# Matching a helical minibinder to charged loops and a greasy helix

How can one binder satisfy both arginine-rich loops and a helix that runs from basic to hydrophobic? That was the problem posed by this site on a putative secreted protein from Saccharothrix, whose sequence here may cover just one domain.

Target sequence: MPRSTFWKGEPMSTRTRWRVLSALALAFAVTTGVSAAPASAAVFDHCTMVTCADARAAFAYWDGEGLPPRRVTNTLPGRECITGGGTYGNRDEQLPEEDKGTYREFDVYSRPCGKGRDAHRIVVNHETGDAWYTDDHYRNFHLL

Starting minibinder, 91 residues: NNDDGDDDDDDLREYIKDKMMAALDDQQERIKIAYMIIATVLIEEIIYVHHHHHHHHEELEMLIMMLKLLNKLFAMAMKMIKMMKEMVANQ

Every structure and every effect on binding described here was computed, not measured. All mutations were in the binder, and each variant was built from and compared with the incumbent, the best design up to that point.

## 1. Tyr15

Arginine in place of Tyr15 was predicted to destabilize the complex severely. In the binder's first helix, the tyrosine had rested against target Arg91 and Asp92 and hydrogen-bonded to the latter. The variant had no reliable pose, so repulsion from target Arg91 is only a plausible explanation.

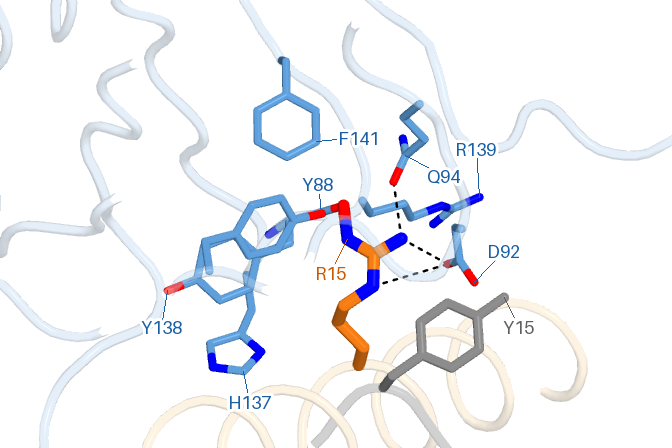
Arginine in place of Tyr15 near target Tyr88, Asp92 and His137, with the old side chain gray, the new one orange and target residues blue. Here and below, any dashes link polar atoms that lie close in one sampled model; the text counts only contacts that most of the models share.

## 2. Leu12, Glu45, Tyr48 and His56

Tyrosine in place of Leu12, histidine in place of Glu45, aspartate in place of Tyr48 and phenylalanine in place of His56 were together expected to reduce affinity sharply. Position 45 lost its salt bridges to target Arg15 and Arg19, position 48 left target Arg15, and the pose shifted. Position 12 still touched target Arg91, and loop position 56 remained unengaged. The lost charge pairing is a likely, though unisolated, cause.

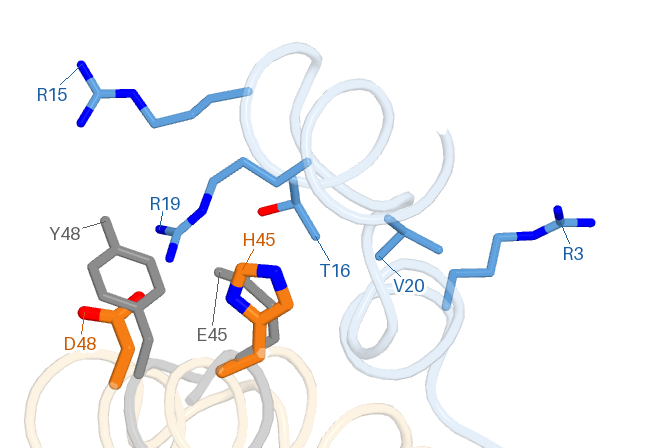
Histidine in place of Glu45 and aspartate in place of Tyr48, near target Arg15, Thr16 and Arg19.

## 3. Arg30

With methionine in place of Arg30, the design was expected to be a weaker binder. Methionine still lay against target Val30 but lost the hydrogen bond to its backbone and the contact with target Gly33. Arginine's reach and polar tip apparently mattered.

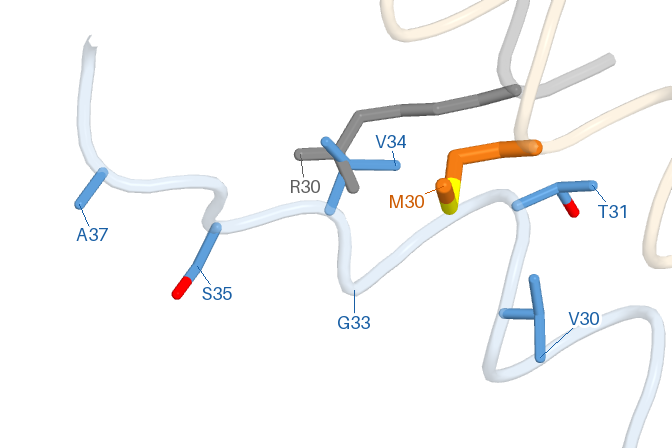
Methionine in place of Arg30, near target Val30, Thr31 and Gly33.

## 4. Leu12

Glutamate in place of Leu12 was expected to hurt. Packing against target Arg91 became a salt bridge, and binder Glu14 gained bridges to target Arg71 and Arg117. However, binder Asp8 lost its bridge to Arg91, and binder Asp11 and Tyr15 lost packing against target Tyr88 and Asp92. The new acid may have competed for an arginine that was already well served.

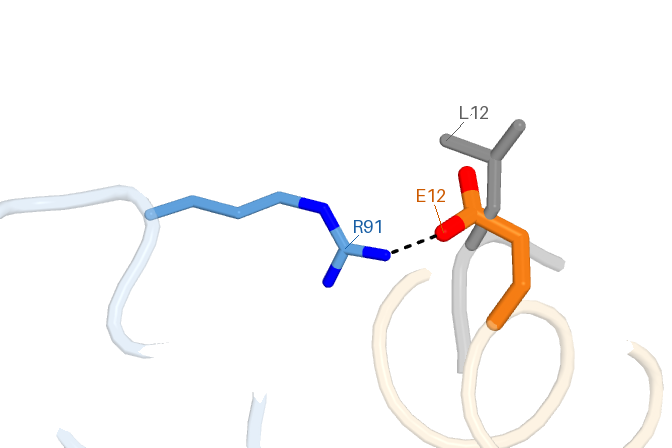
Glutamate in place of Leu12, beside target Arg91.

## 5. Glu59

Phenylalanine in place of Glu59, in the second helix, was predicted to be tolerated, with too little change to be kept. Glutamate had touched target Pro11 and Met12 and hydrogen-bonded to Thr16 and the Ser13 backbone. The ring instead lay against Ser13 and Thr16, perhaps offsetting those losses.

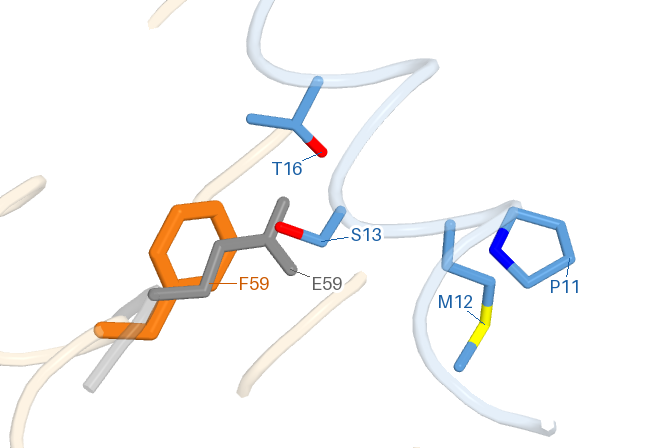
Phenylalanine in place of Glu59, near target Pro11, Met12, Ser13 and Thr16.

## 6. Glu44

Glutamine in place of Glu44 was expected to leave affinity about the same, and the incumbent stayed. The salt bridge to target Arg19 became a hydrogen bond, suggesting that a neutral polar partner sufficed here.

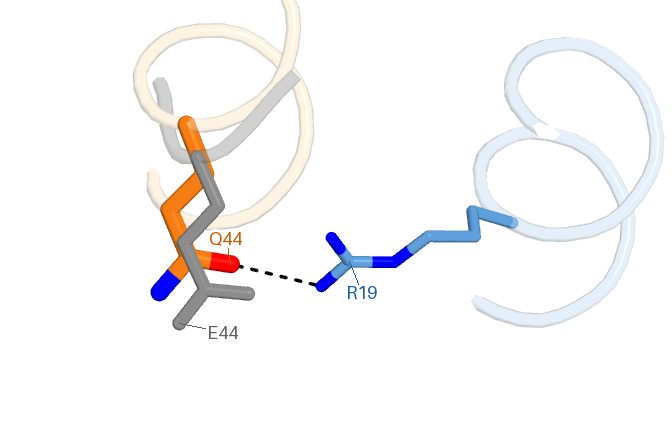
Glutamine in place of Glu44, beside target Arg19.

## 7. Glu45

Lysine in place of Glu45 was predicted to be highly damaging. Glutamate had bridged target Arg15 and Arg19 and hydrogen-bonded to Thr16. The variant could not be placed with confidence, but a positive charge between those arginines would presumably be repelled.

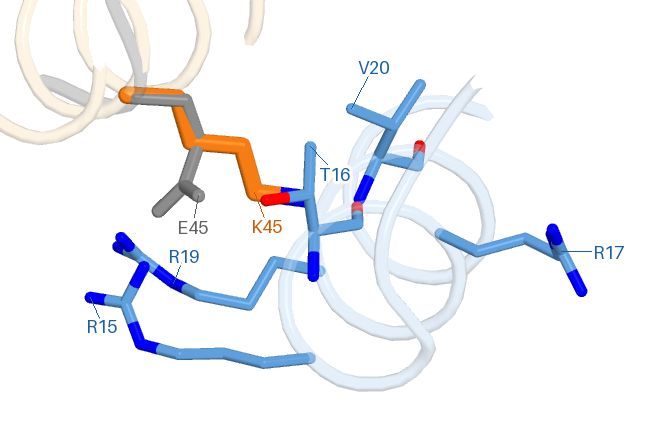
Lysine in place of Glu45, overlaid on the incumbent's pose near target Arg15, Thr16 and Arg19.

## 8. Glu44

Isoleucine in place of Glu44 was expected to reduce affinity greatly. The link to target Arg19 vanished with no lasting contact to replace it. Unlike glutamine, isoleucine cannot hydrogen-bond through its side chain, which probably explains the difference.

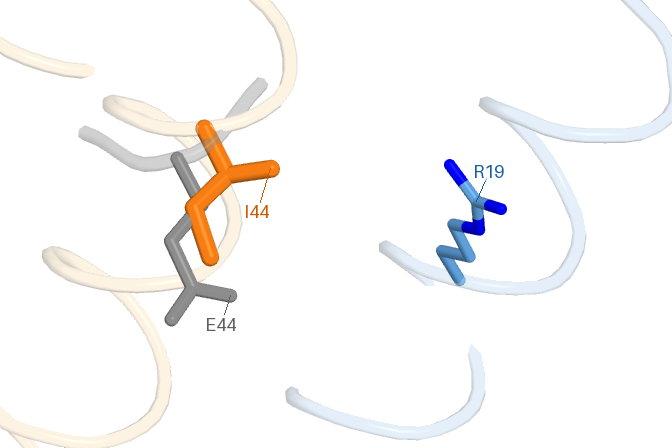
Isoleucine in place of Glu44, near target Arg19.

## 9. Glu45

Phenylalanine in place of Glu45 was predicted to destabilize the complex markedly. The ring met target Met12 and Thr16, but the salt bridges disappeared, as did hydrogen bonds to Thr16 from binder positions 45 and 59. Packing seemed a poor substitute for the carboxylate.

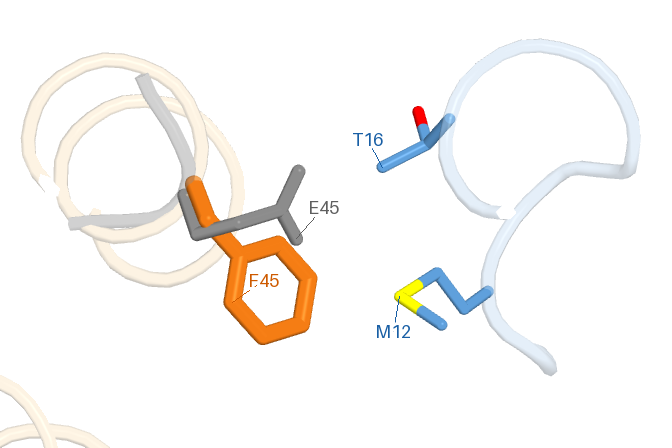
Phenylalanine in place of Glu45 near target Met12 and Thr16, with the old binder overlaid on the new pose.

## 10. Asp11

Tryptophan in place of Asp11 was expected to hurt badly. Aspartate had fitted against a target loop, touching Tyr88, hydrogen-bonding to the Gly89 backbone and pairing with Arg91. No dependable pose emerged, and a bulky neutral ring probably could not fill that compact, polar role.

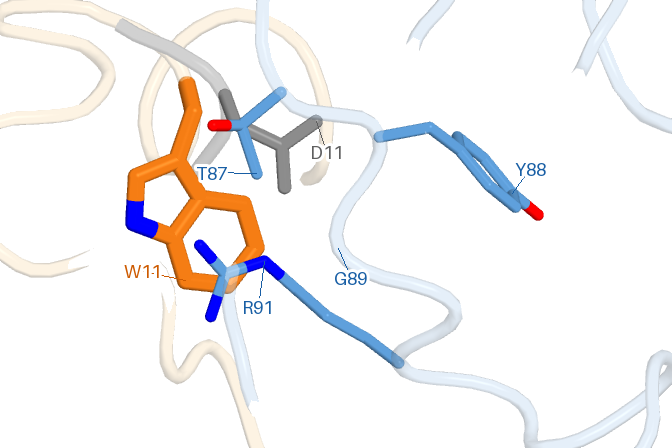
Tryptophan in place of Asp11, overlaid on the incumbent's pose near target Tyr88, Gly89 and Arg91.

## 11. Asp7, Met21, His55 and Glu59

A variant with tyrosine in place of both Asp7 and Glu59, alanine in place of Met21 and leucine in place of His55 was expected to be a far weaker binder. Asp7 had paired with target Arg71 and Arg104, and Glu59 had bonded to target Ser13 and Thr16, while the other two lacked stable contacts. With the new pose uncertain, blame could not be assigned.

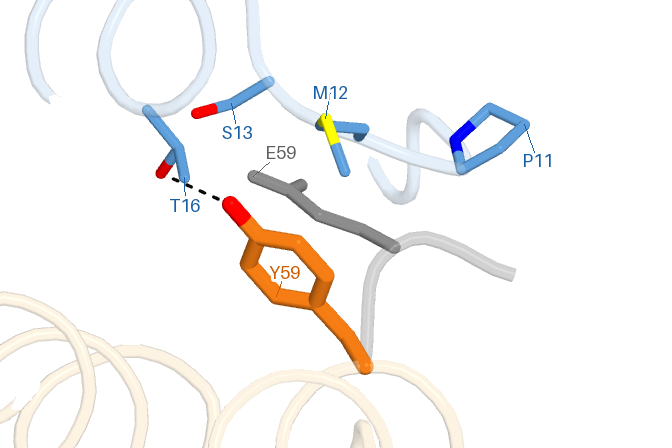
Tyrosine in place of Glu59, near target Met12, Ser13 and Thr16.

## 12. Asn1, Asp7, His52 and Leu63

Serine in place of both Asn1 and Leu63, asparagine in place of Asp7 and valine in place of His52 were jointly predicted to be damaging. Asn7 kept the hydrogen bond to target Thr87 but not the salt bridges, and Ser63 lost leucine's contact with target Thr16. Either loss could have contributed; positions 1 and 52 had little contact to lose.

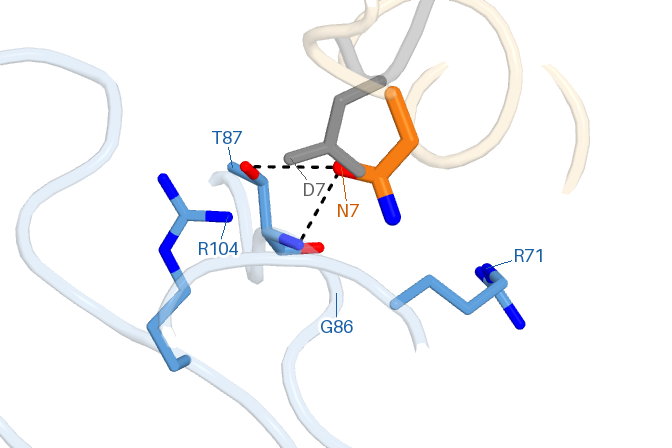
Asparagine in place of Asp7, near target Arg71, Thr87 and Arg104.

## 13. Asp7, Ala34, His55 and Glu59

Combining threonine in place of Asp7, leucine in place of Ala34, methionine in place of His55 and asparagine in place of Glu59 was predicted to destabilize the complex greatly. The binder's placement was unresolved. Removing the acid facing target Arg71 and Arg104, or adding bulk where Ala34 had met target Ala27, might have been responsible.

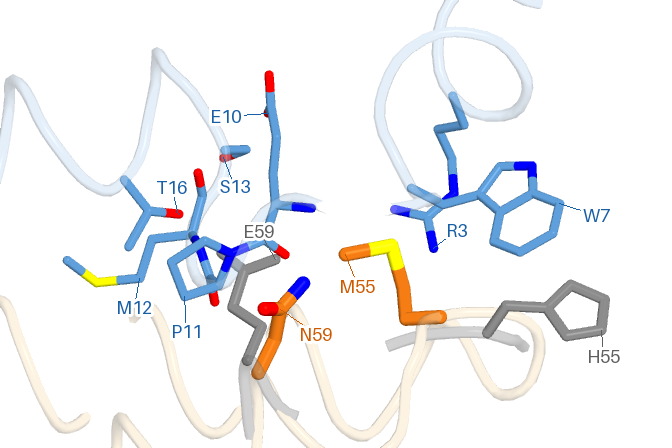
Asparagine in place of Glu59 and methionine in place of His55, overlaid on the incumbent's pose near target Trp7, Pro11 and Met12.

## 14. Asp7, Asp25, Ile37 and Met66

Tyrosine in place of Asp7, isoleucine in place of Asp25, serine in place of Ile37 and valine in place of Met66 were expected to reduce affinity steeply. Besides the acid at position 7, this removed Asp25's charge opposite target Arg139 and Ile37's hydrophobic surface against target Ala23 and Leu26. Met66 had only grazed the target. No trustworthy pose was available to separate these effects.

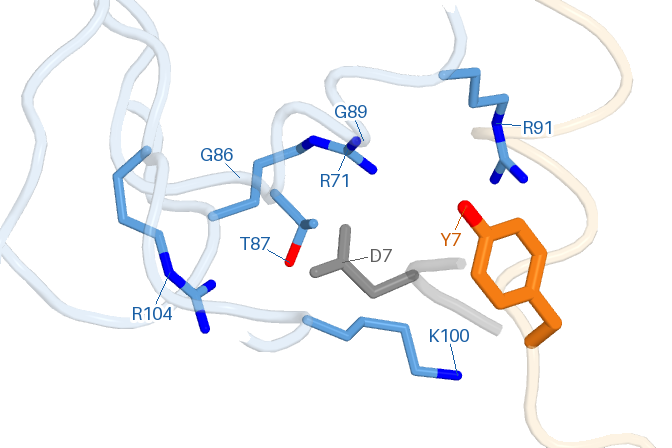
Tyrosine in place of Asp7, overlaid on the incumbent's pose near target Arg71, Thr87 and Arg104.

## 15. Ala34

Asparagine in place of Ala34 was predicted to be very damaging. Alanine had sat against Ala27 on the target helix's hydrophobic stretch. The variant found no convincing pose, possibly because a larger, polar group did not fit between the helices.

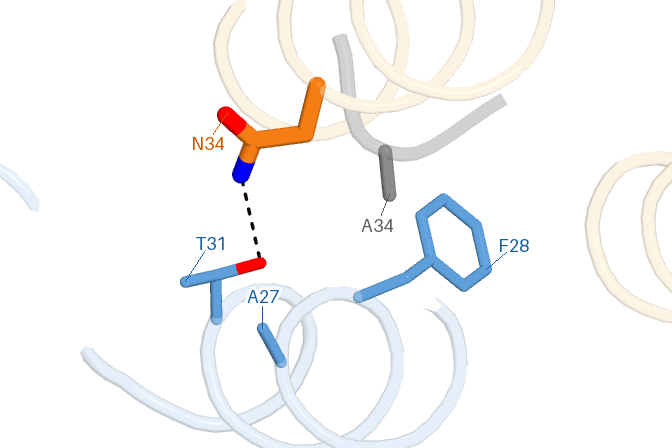
Asparagine in place of Ala34, overlaid on the incumbent's pose near target Ala27, Phe28 and Thr31.

## 16. Glu44

Valine in place of Glu44 was expected to give a much weaker binder. Like isoleucine, it lost target Arg19, reinforcing the case for a polar side chain. New packing between binder Met66 and target Met12 apparently did not compensate.

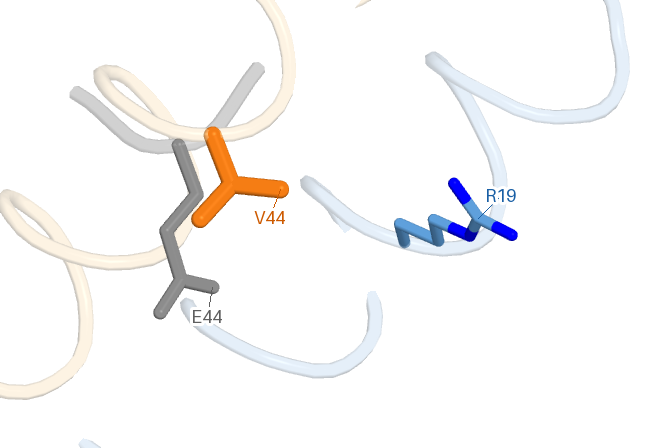
Valine in place of Glu44, near target Arg19.

## 17. Ala22

Arginine in place of Ala22 was predicted to stabilize the complex, and this variant became the incumbent. Alanine had merely brushed target Arg139. Arginine formed a salt bridge with target Asp92, hydrogen-bonded to the backbones of target His137 and Tyr138, and lay against His137 and Arg139, with its own backbone bonding to the latter. These gains seemingly outweighed the nearby positive charge of Arg139. Among other shifts, binder Met21 reached target His137, while binder Arg30 lost its hydrogen bond to target Val30 and gained packing against Thr31.

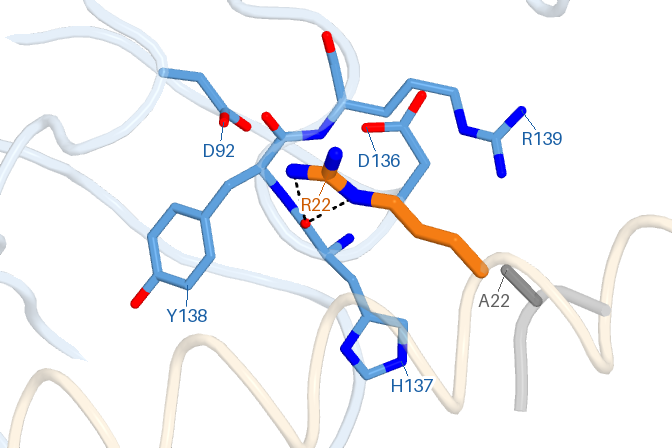
Arginine in place of Ala22, near target Asp92, His137, Tyr138 and Arg139.

## 18. Asp18, Ile38, Tyr48 and Val49

Asparagine in place of Asp18, valine in place of Ile38, arginine in place of Tyr48 and isoleucine in place of Val49 were together expected to enhance affinity, and all were carried forward. Asn18 preserved the contacts with target His137 and Tyr138. Val38 kept target Leu24 and exchanged Ala27 for Ala23, while Ile49 still only skimmed target Thr16. Arg48 stayed against target Arg15 despite their like charges and added a hydrogen bond to Thr16. That bond may have helped, but no mutation was tested alone.

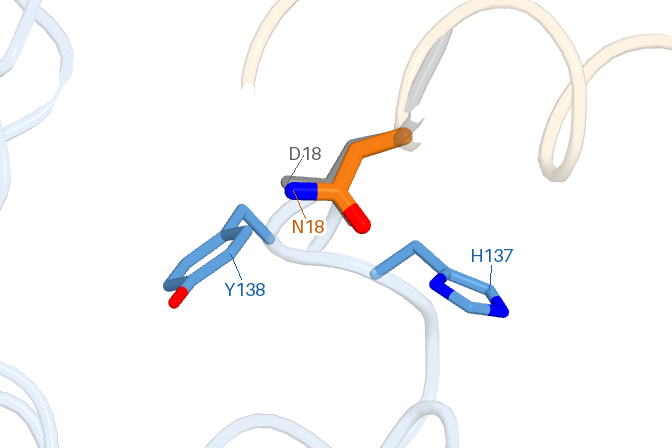
Asparagine in place of Asp18, beside target His137 and Tyr138.

## 19. Glu59

Tyrosine in place of Glu59 was expected to hurt and was not kept. The ring touched target Met12 and Ser13 but lost the hydrogen bonds to Thr16 and the Ser13 backbone. Phenylalanine had lost those too and was tolerated in the earlier background, so the contacts do not fully explain this result.

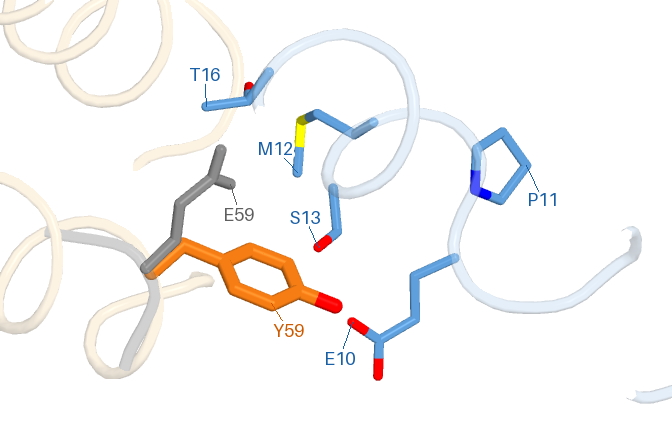
Tyrosine in place of Glu59, near target Met12, Ser13 and Thr16.

## The resulting design and what the predictions favored

Variant 18 was the best overall, with a confidently modelled interface, and was expected to be a far stronger binder than the start. Its new residues were Asn18, Arg22, Val38, Arg48 and Ile49.

Final sequence: NNDDGDDDDDDLREYIKNKMMRALDDQQERIKIAYMIVATVLIEEIIRIHHHHHHHHEELEMLIMMLKLLNKLFAMAMKMIKMMKEMVANQ

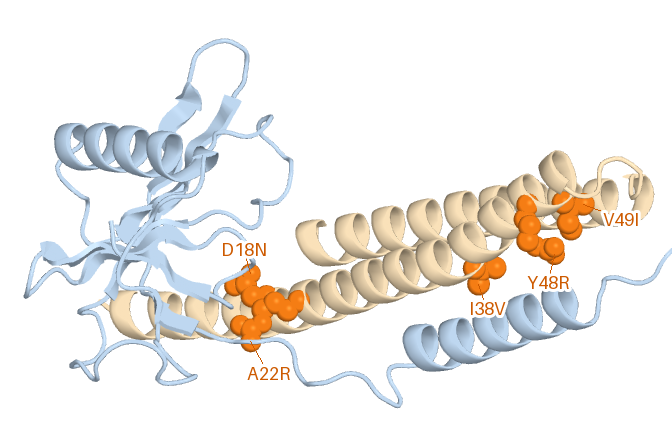
The final complex, with the target pale blue, the binder pale orange and side chains that differ from the start as orange spheres.

Against the target's loops, the predictions favored small acids at binder position 11 and probably 7, facing target Arg91 and Arg104, with binder Leu12 and Tyr15 lying along Arg91. They also favored arginine at 22, the only mutation shown to help on its own, which reached target Asp92 and the backbone around His137.

Along the target's helix, the favored binder kept arginine at 30, a small alanine at 34 and aliphatic side chains at 37, 38 and 41, though those three were never varied singly. At the basic end, the predictions favored glutamate at 45 and a hydrogen-bond acceptor, glutamate or glutamine, at 44. Glutamate was also a safe choice at 59, where aromatic rings gave mixed results.

The predictions argued against hydrophobic residues at 44 or 45, positive charge at 15 or 45, larger side chains at 11 or 34, and an extra acid at 12, even though it made a salt bridge of its own.